# Nanobody design against a cupin domain

An exposed β-sheet rich in aromatic side chains poses a problem of fit: a binder has to cover broad, uneven rings while accommodating the polar groups around them. The site here is such a surface, on the (S)-ureidoglycine aminohydrolase cupin domain-containing protein, and the binder is a nanobody. All structures and binding effects below are computed, and none has been measured.

Target sequence: MVARRTRSQVQVQASSAKAAMKIVVQRNPAEDVLKAKGVRSWPTWGCGVSKFPWTYQENETCYVLEGDVIVTPNGGEPVQIKAGDMATFPAGMSCTWDVKAPINKHYNFH

Starting nanobody: QVQLVESGGGLVQAEGSLRLSCLVSGDISPMYILGWYRQAPGKQREFVARIVHFDHTSYADSVRGRFTISKDNSKKTLYLQMGSLQPEDTAVYYCRLEDHGIYWGQGTQVTVSS

Predicted structure:
Amino acid sequence: MVARRTRSQVQVQASSAKAAMKIVVQRNPAEDVLKAKGVRSWPTWGCGVSKFPWTYQENETCYVLEGDVIVTPNGGEPVQIKAGDMATFPAGMSCTWDVKAPINKHYNFH
Amino acid sequence: QVQLVESGGGLVQAEGSLRLSCLVSGDISPMYILGWYRQAPGKQREFVARIVHFDHTSYADSVRGRFTISKDNSKKTLYLQMGSLQPEDTAVYYCRLEDHGIYWGQGTQVTVSS
Repeated sequence: MVARRTRSQVQVQASSAKAAMKIVVQRNPAEDVLKAKGVRSWPTWGCGVSKFPWTYQENETCYVLEGDVIVTPNGGEPVQIKAGDMATFPAGMSCTWDVKAPINKHYNFH
Repeated sequence: QVQLVESGGGLVQAEGSLRLSCLVSGDISPMYILGWYRQAPGKQREFVARIVHFDHTSYADSVRGRFTISKDNSKKTLYLQMGSLQPEDTAVYYCRLEDHGIYWGQGTQVTVSS
């Protein structure tokens, strides 16, 4: 369980840290997994090498077709996601995207 | 360096339609939120609609079903199609961008007469 930041006399407790949200990664899932979820019928999105902040308003599951990105949740550890990986990003997570090679991915909000 | 310029406001009769445009100039993040806010005289600025770079949209309850937000990436333009307009929709409408920072346009006046 990750710690939550609090704000008043609980500031002695250091302005409550929002619990670091976790990116769930499944490395190179078998085609049967992709097929069962309908992944290849999802829309695609991509961008070139870049670095930018982002905050998820909804859960997103993506399957990376090409590229290499490091996504670092605020207050959390960097997570590398590459071609062949499936990742789920939780709603509410603020993070930094550091795209190391141009990315293309299927995505689905849920 | 990012600038937002609204246009398309004006005077329209109740039940009428109007389309607002917001031209986005400058380089913006690959991930962003574009939106419309409005401020009626004597009131706080309030959310109307937003669209994220993935084309996912959200609307205030008061406009859902009547307004449609969209964007044209090739023209770098955000739109707000407003239908079934009522006098209560009278306000200055502002375009807003959130990427690395928060940017606002100058606003465009919409006046709905009864």

Residues are numbered sequentially along each chain, not by an antibody scheme. Every edit is to the binder, and each trial is built on and compared with the running best. At first this is the starting nanobody, which has no reliably modelled position on the target.

Trial 1. The H56D change is predicted to hurt binding. It replaces a CDR2 imidazole with a short, negatively charged side chain. Neither version settles into a dependable pose, so no contact explains the loss, and the edit is dropped.

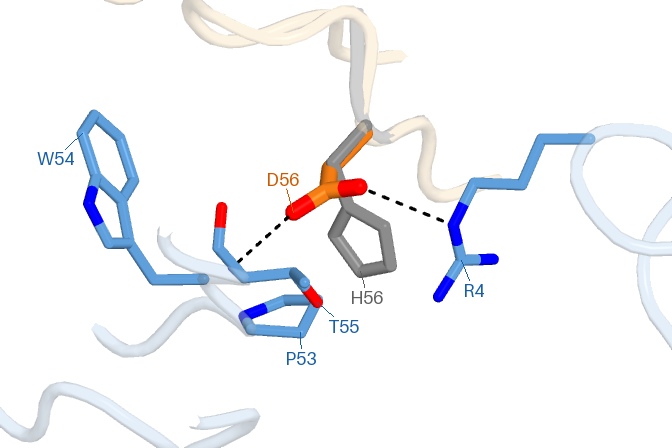
H56D near target P53, W54 and T55, with the old binder laid onto the new pose; in the close-ups the old side chain is gray, the new one orange and target residues blue. Here and below, any dashes link polar atoms that lie close in one sampled model; only those that persist from model to model count as bonds in the text.

Trial 2. The P30A+H53Y variant, modelled in complex with the target, is seemingly a weaker binder. It removes a proline's backbone restraint from CDR1 and puts a larger, phenolic ring in CDR2. Placement remains uncertain, and the effects of the two edits cannot be separated. Neither is kept.

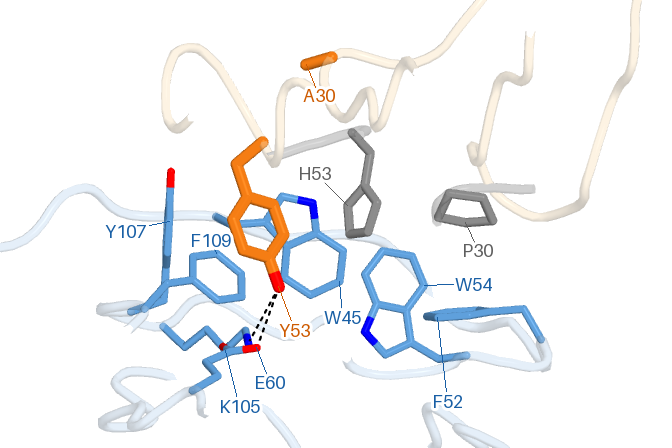
P30A+H53Y, with target W45, F52, W54, Y107 and F109.

Trial 3. If S29G is made, binding is likely to be poorer. Glycine removes a hydroxyl and may loosen CDR1, but with no trustworthy pose before or after, this is only a guess. Binder S29 stays.

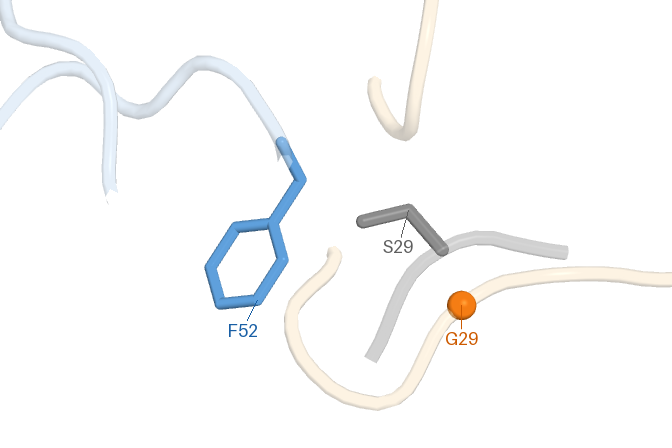
S29G beside target F52.

Trial 4. Consider S29A+Y32A, which tends to worsen predicted binding. CDR1 loses a serine hydroxyl and an aromatic ring together, and the complex is still too uncertain to show which matters. The starting nanobody remains the running best.

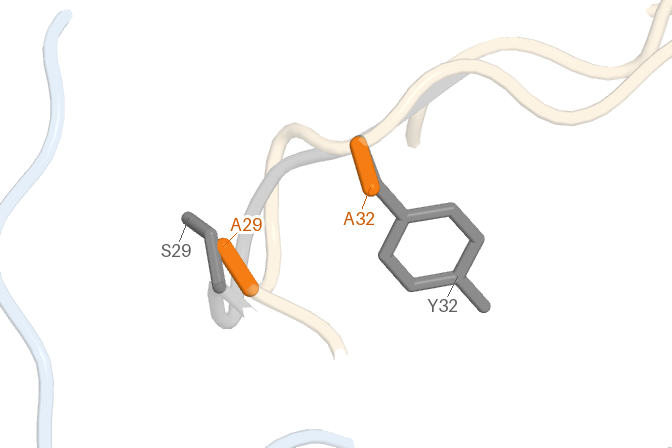
S29A+Y32A, with the old binder laid onto the new pose and no target residue near enough to draw.

Trial 5. The D99T change is predicted to help binding. The nanobody now takes a defined position on the target, although the new threonine in CDR3 makes no consistent contact with it. The benefit may be indirect, through removing a charge or favoring an extended backbone, as β-branched residues do. D99T enters the running best.

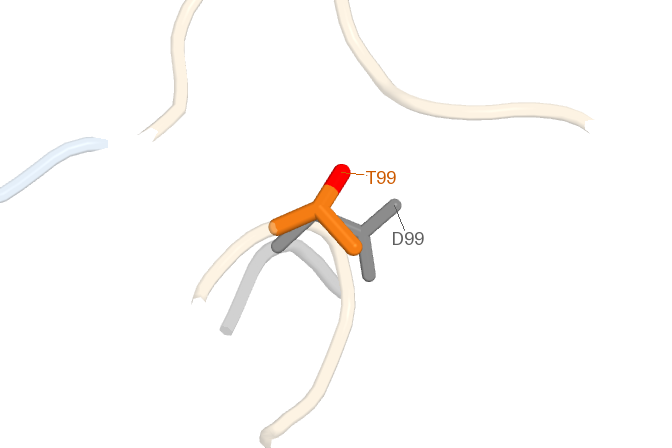
D99T, with no target residue near enough to draw.

Trial 6. The F54D variant is, in the model, a much weaker binder. In the running best, F54 in CDR2 rests against target W45, Y107 and F109, and its backbone hydrogen-bonds to that tyrosine. With aspartate, the defined pose disappears. A carboxylate is probably costly to strip of water beside these rings, and the edit is discarded.

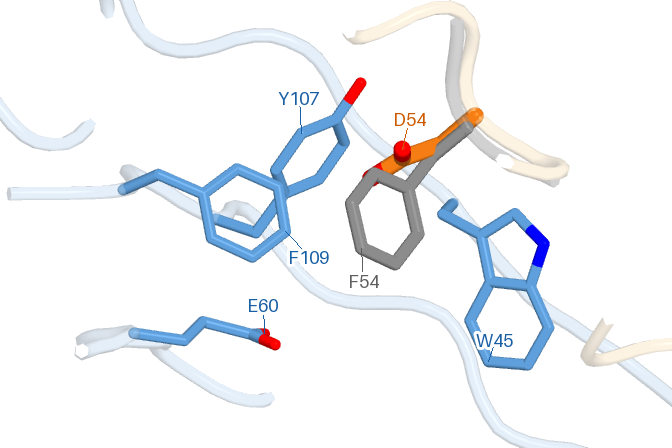
F54D with target W45, Y107 and F109, the variant laid onto the earlier design's pose.

Trial 7. If M31W is made, binding is likely to be far poorer. Binder M31 in CDR1 nestles among target W45, F52, W54 and W97, whereas the tryptophan variant has no reliable placement. A slim, flexible methionine can presumably follow gaps between the rings that a rigid indole cannot. M31 stays.

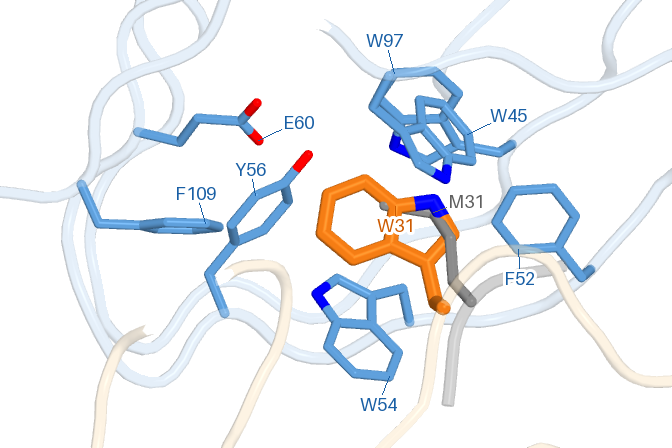
M31W among target W45, F52, W54 and W97.

Trial 8. Consider M31I+I33V, which sharply worsens predicted binding. Binder M31 had its aromatic surroundings and binder I33 lay against target W54 and Q57, but after these CDR1 edits the pose is unresolved. Both replacements are hydrophobic, so shape and reach probably matter, though either could be responsible. Both are dropped.

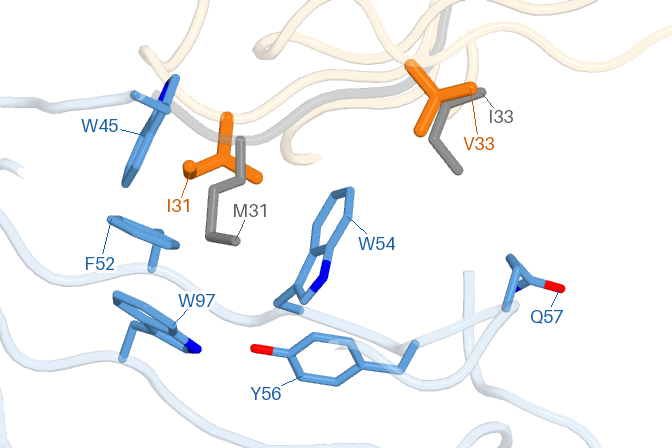
M31I+I33V, with target W45, F52, W54, Q57 and W97.

Trial 9. The H53F+F54G change is predicted to help binding greatly. Binder H53 touched target W45 and W54; the phenylalanine keeps these and adds Y107 and F109, while binder G54 makes no lasting contact. One nonpolar ring thus covers a patch that two CDR2 residues shared. The nanobody also shifts: its I33 reaches target F109, its V52 meets target Y107, and its R50 forms a salt bridge with target E58. Binder H56 gives up a hydrogen bond to target E58 and its packing against E58 and F109. Glycine may give the new ring room, but this trial cannot divide the credit. Both edits join the running best.

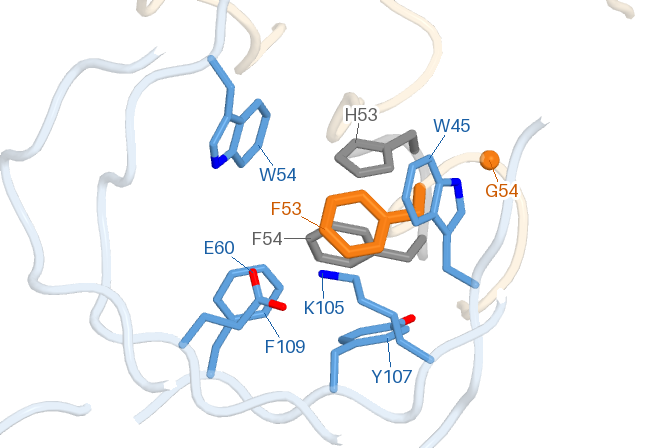
H53F+F54G, with target W45, W54, Y107 and F109.

Trial 10. The modelled F53L+E98K variant appears to be a weaker binder. Leucine retains target W45, Y107 and F109 but misses W54, and the charge reversal in CDR3 ends position 98's contact with target Q57. As the pose moves, binder V52 picks up target W54 and binder H56 regains its hydrogen bond and packing with target E58. However, binder S29, I33 and R50 lose target F52, F109 and E58, respectively. The cost cannot be pinned on either edit, and neither is kept.

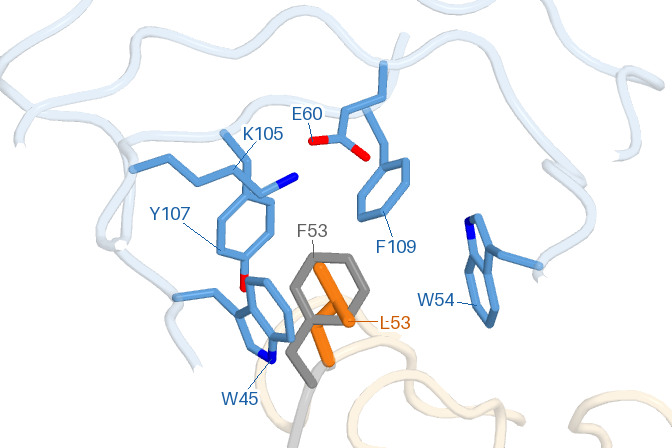
The F53L edit of this pair, with target W45, W54, Y107 and F109.

Trial 11. If V52R is made, binding is likely to be much poorer. The CDR2 valine lies against target Y107 and F109; arginine keeps only F109 and forms a salt bridge with target E58. That bridge replaces the one from binder R50, while binder I33 loses target F109 and binder F53 loses target Y107. New hydrogen bonds, from the binder's G54 backbone to target Y107 and from binder E98 to target Q57, apparently fail to repay the lost packing. V52 stays.

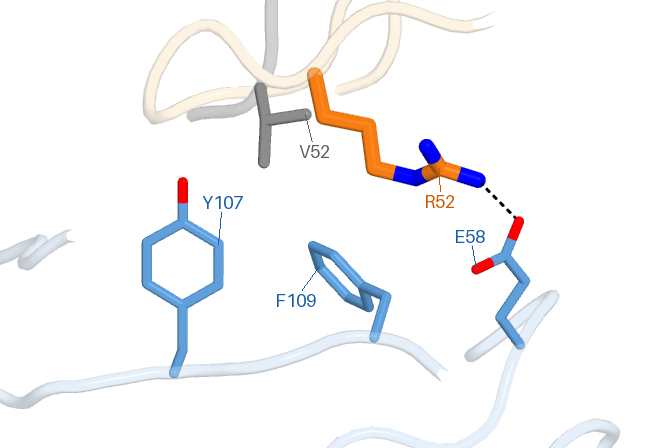
V52R beside target E58, Y107 and F109.

Trial 12. Consider S29L, which tends to make predicted binding far worse. Serine touches target F52, and leucine reaches P53 as well. Yet CDR3 suffers: binder T99 and H100 lose their backbone hydrogen bonds with target T55, and H100 comes away from target P53. The larger side chain may crowd CDR3 off this strand, so serine is retained.

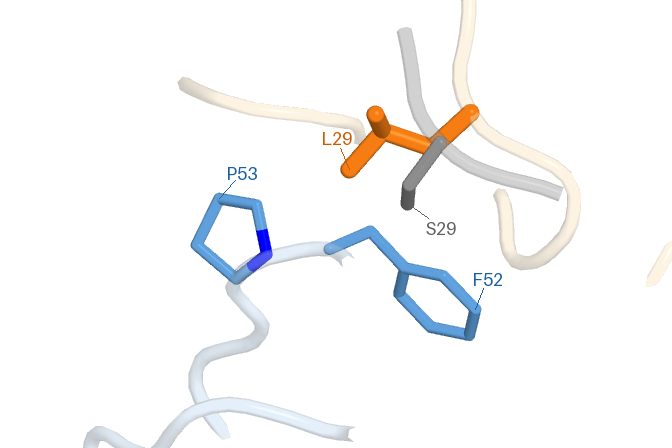
S29L beside target F52 and P53.

Trial 13. The F53I change is predicted to hurt binding severely. Isoleucine holds target W45 and Y107 and gains a backbone hydrogen bond to the latter, but it loses W54 and F109. A branched aliphatic side chain seems unable to span the patch as the flat phenyl ring does. Binder F53 stays.

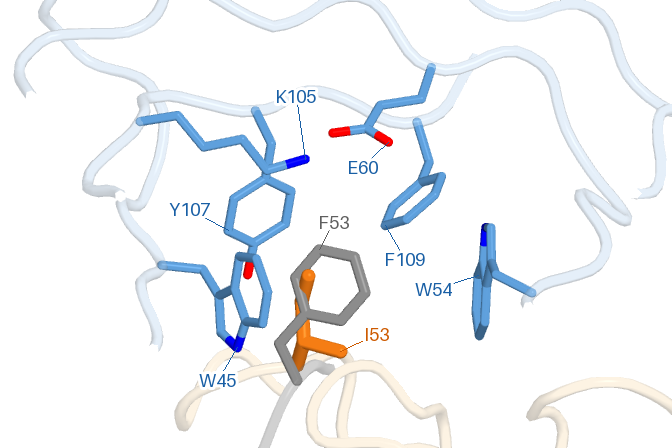
F53I among target W45, W54, Y107 and F109.

Trial 14. The M31V+F53S variant is seemingly a far weaker binder in the model. The original side chains together cover target W45, F52, W54, W97, Y107 and F109, and with both shortened no credible pose remains. Lost nonpolar surface is the likely cause, though each edit's share is unknown. The running best is unchanged.

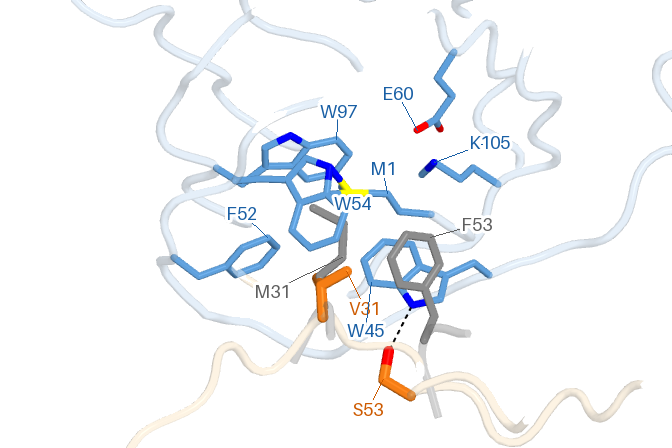
M31V+F53S, with target W45, F52, W54 and W97.

Trial 15. If H100D is made, binding is likely to be better. Like histidine, the aspartate in CDR3 touches target P53 and makes a backbone hydrogen bond to target T55. The contacts therefore do not explain the gain, although a smaller polar side chain may sit more easily here. H100D is carried forward.

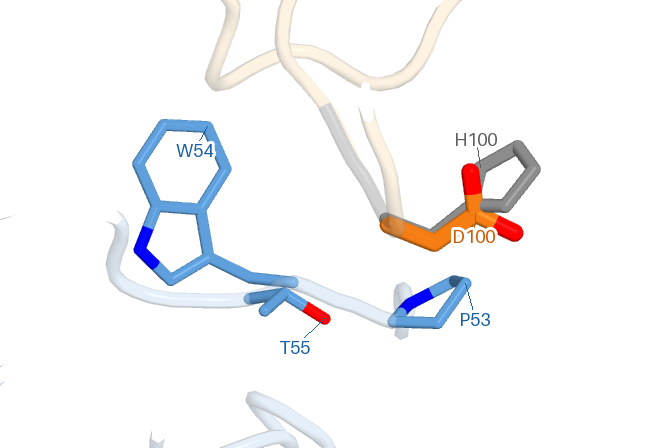
H100D beside target P53, W54 and T55.

Trial 16. Consider G54F, which greatly worsens predicted binding. Where glycine had no regular partner, the restored ring touches target Y107 and F109 and its backbone hydrogen-bonds to Y107, but binder E98 loses target W54. This isolates glycine's advantage when binder F53 is present. Adjacent rings may compete for one patch, or the loop may need glycine's backbone freedom. G54 stays.

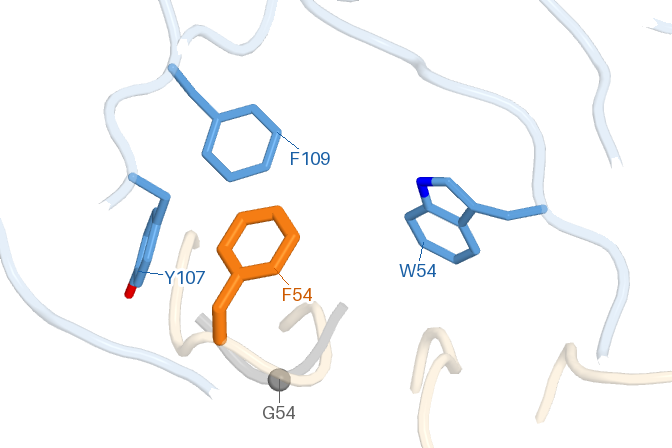
G54F with target W54, Y107 and F109, the old binder laid onto the new pose.

Trial 17. The D100Y change is predicted to hurt binding badly. Tyrosine still touches target P53, but the backbone hydrogen bonds from binder positions 99 and 100 to target T55 both vanish. Its bulk probably pushes CDR3 out of alignment with the strand, and the edit is dropped.

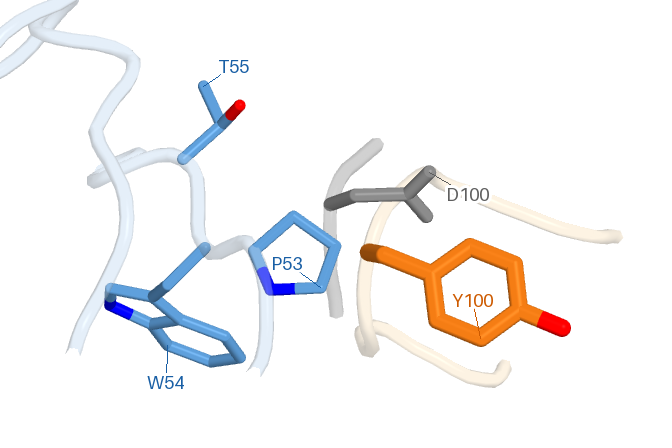
D100Y beside target P53, W54 and T55.

The best design overall comes from trial 15 and carries H53F+F54G+D99T+H100D. It has a confidently modelled interface and is predicted to bind far better than the starting nanobody.

Final nanobody: QVQLVESGGGLVQAEGSLRLSCLVSGDISPMYILGWYRQAPGKQREFVARIVFGDHTSYADSVRGRFTISKDNSKKTLYLQMGSLQPEDTAVYYCRLETDGIYWGQGTQVTVSS

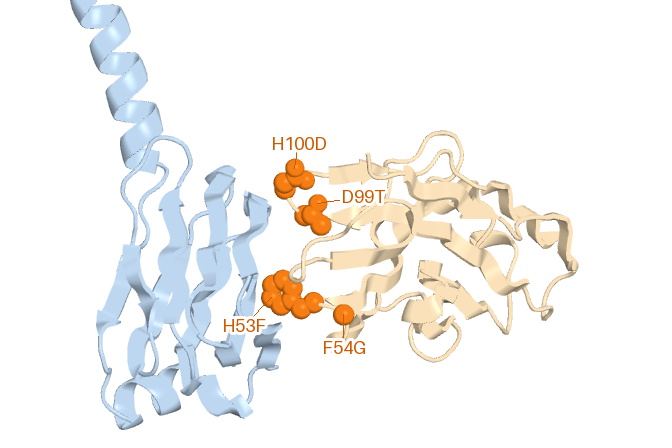
The whole final complex, with the target pale blue, the binder pale orange and side chains that differ from the start as orange spheres.

## What this target wants

The predictions favor closely fitted nonpolar side chains on the target's aromatic strands. Binder M31 supplies a flexible chain among target W45, F52, W54 and W97, and binder F53 spans target W45, W54, Y107 and F109, doing best with glycine next to it at 54. Binder P30, I33 and V52 extend this packing, with the small S29 against target F52.

Around this core, the models favor a salt bridge from binder R50 to target E58 and backbone hydrogen bonds from CDR3 to target T55, with threonine at binder position 99 and a compact aspartate at 100. They disfavor large side chains at binder positions 29, 31 and 100, aliphatic substitutes for the ring at 53, a second ring at 54, and charge at 52 or 54. An added contact appears to be a poor trade when it displaces the aromatic packing or the backbone pairing.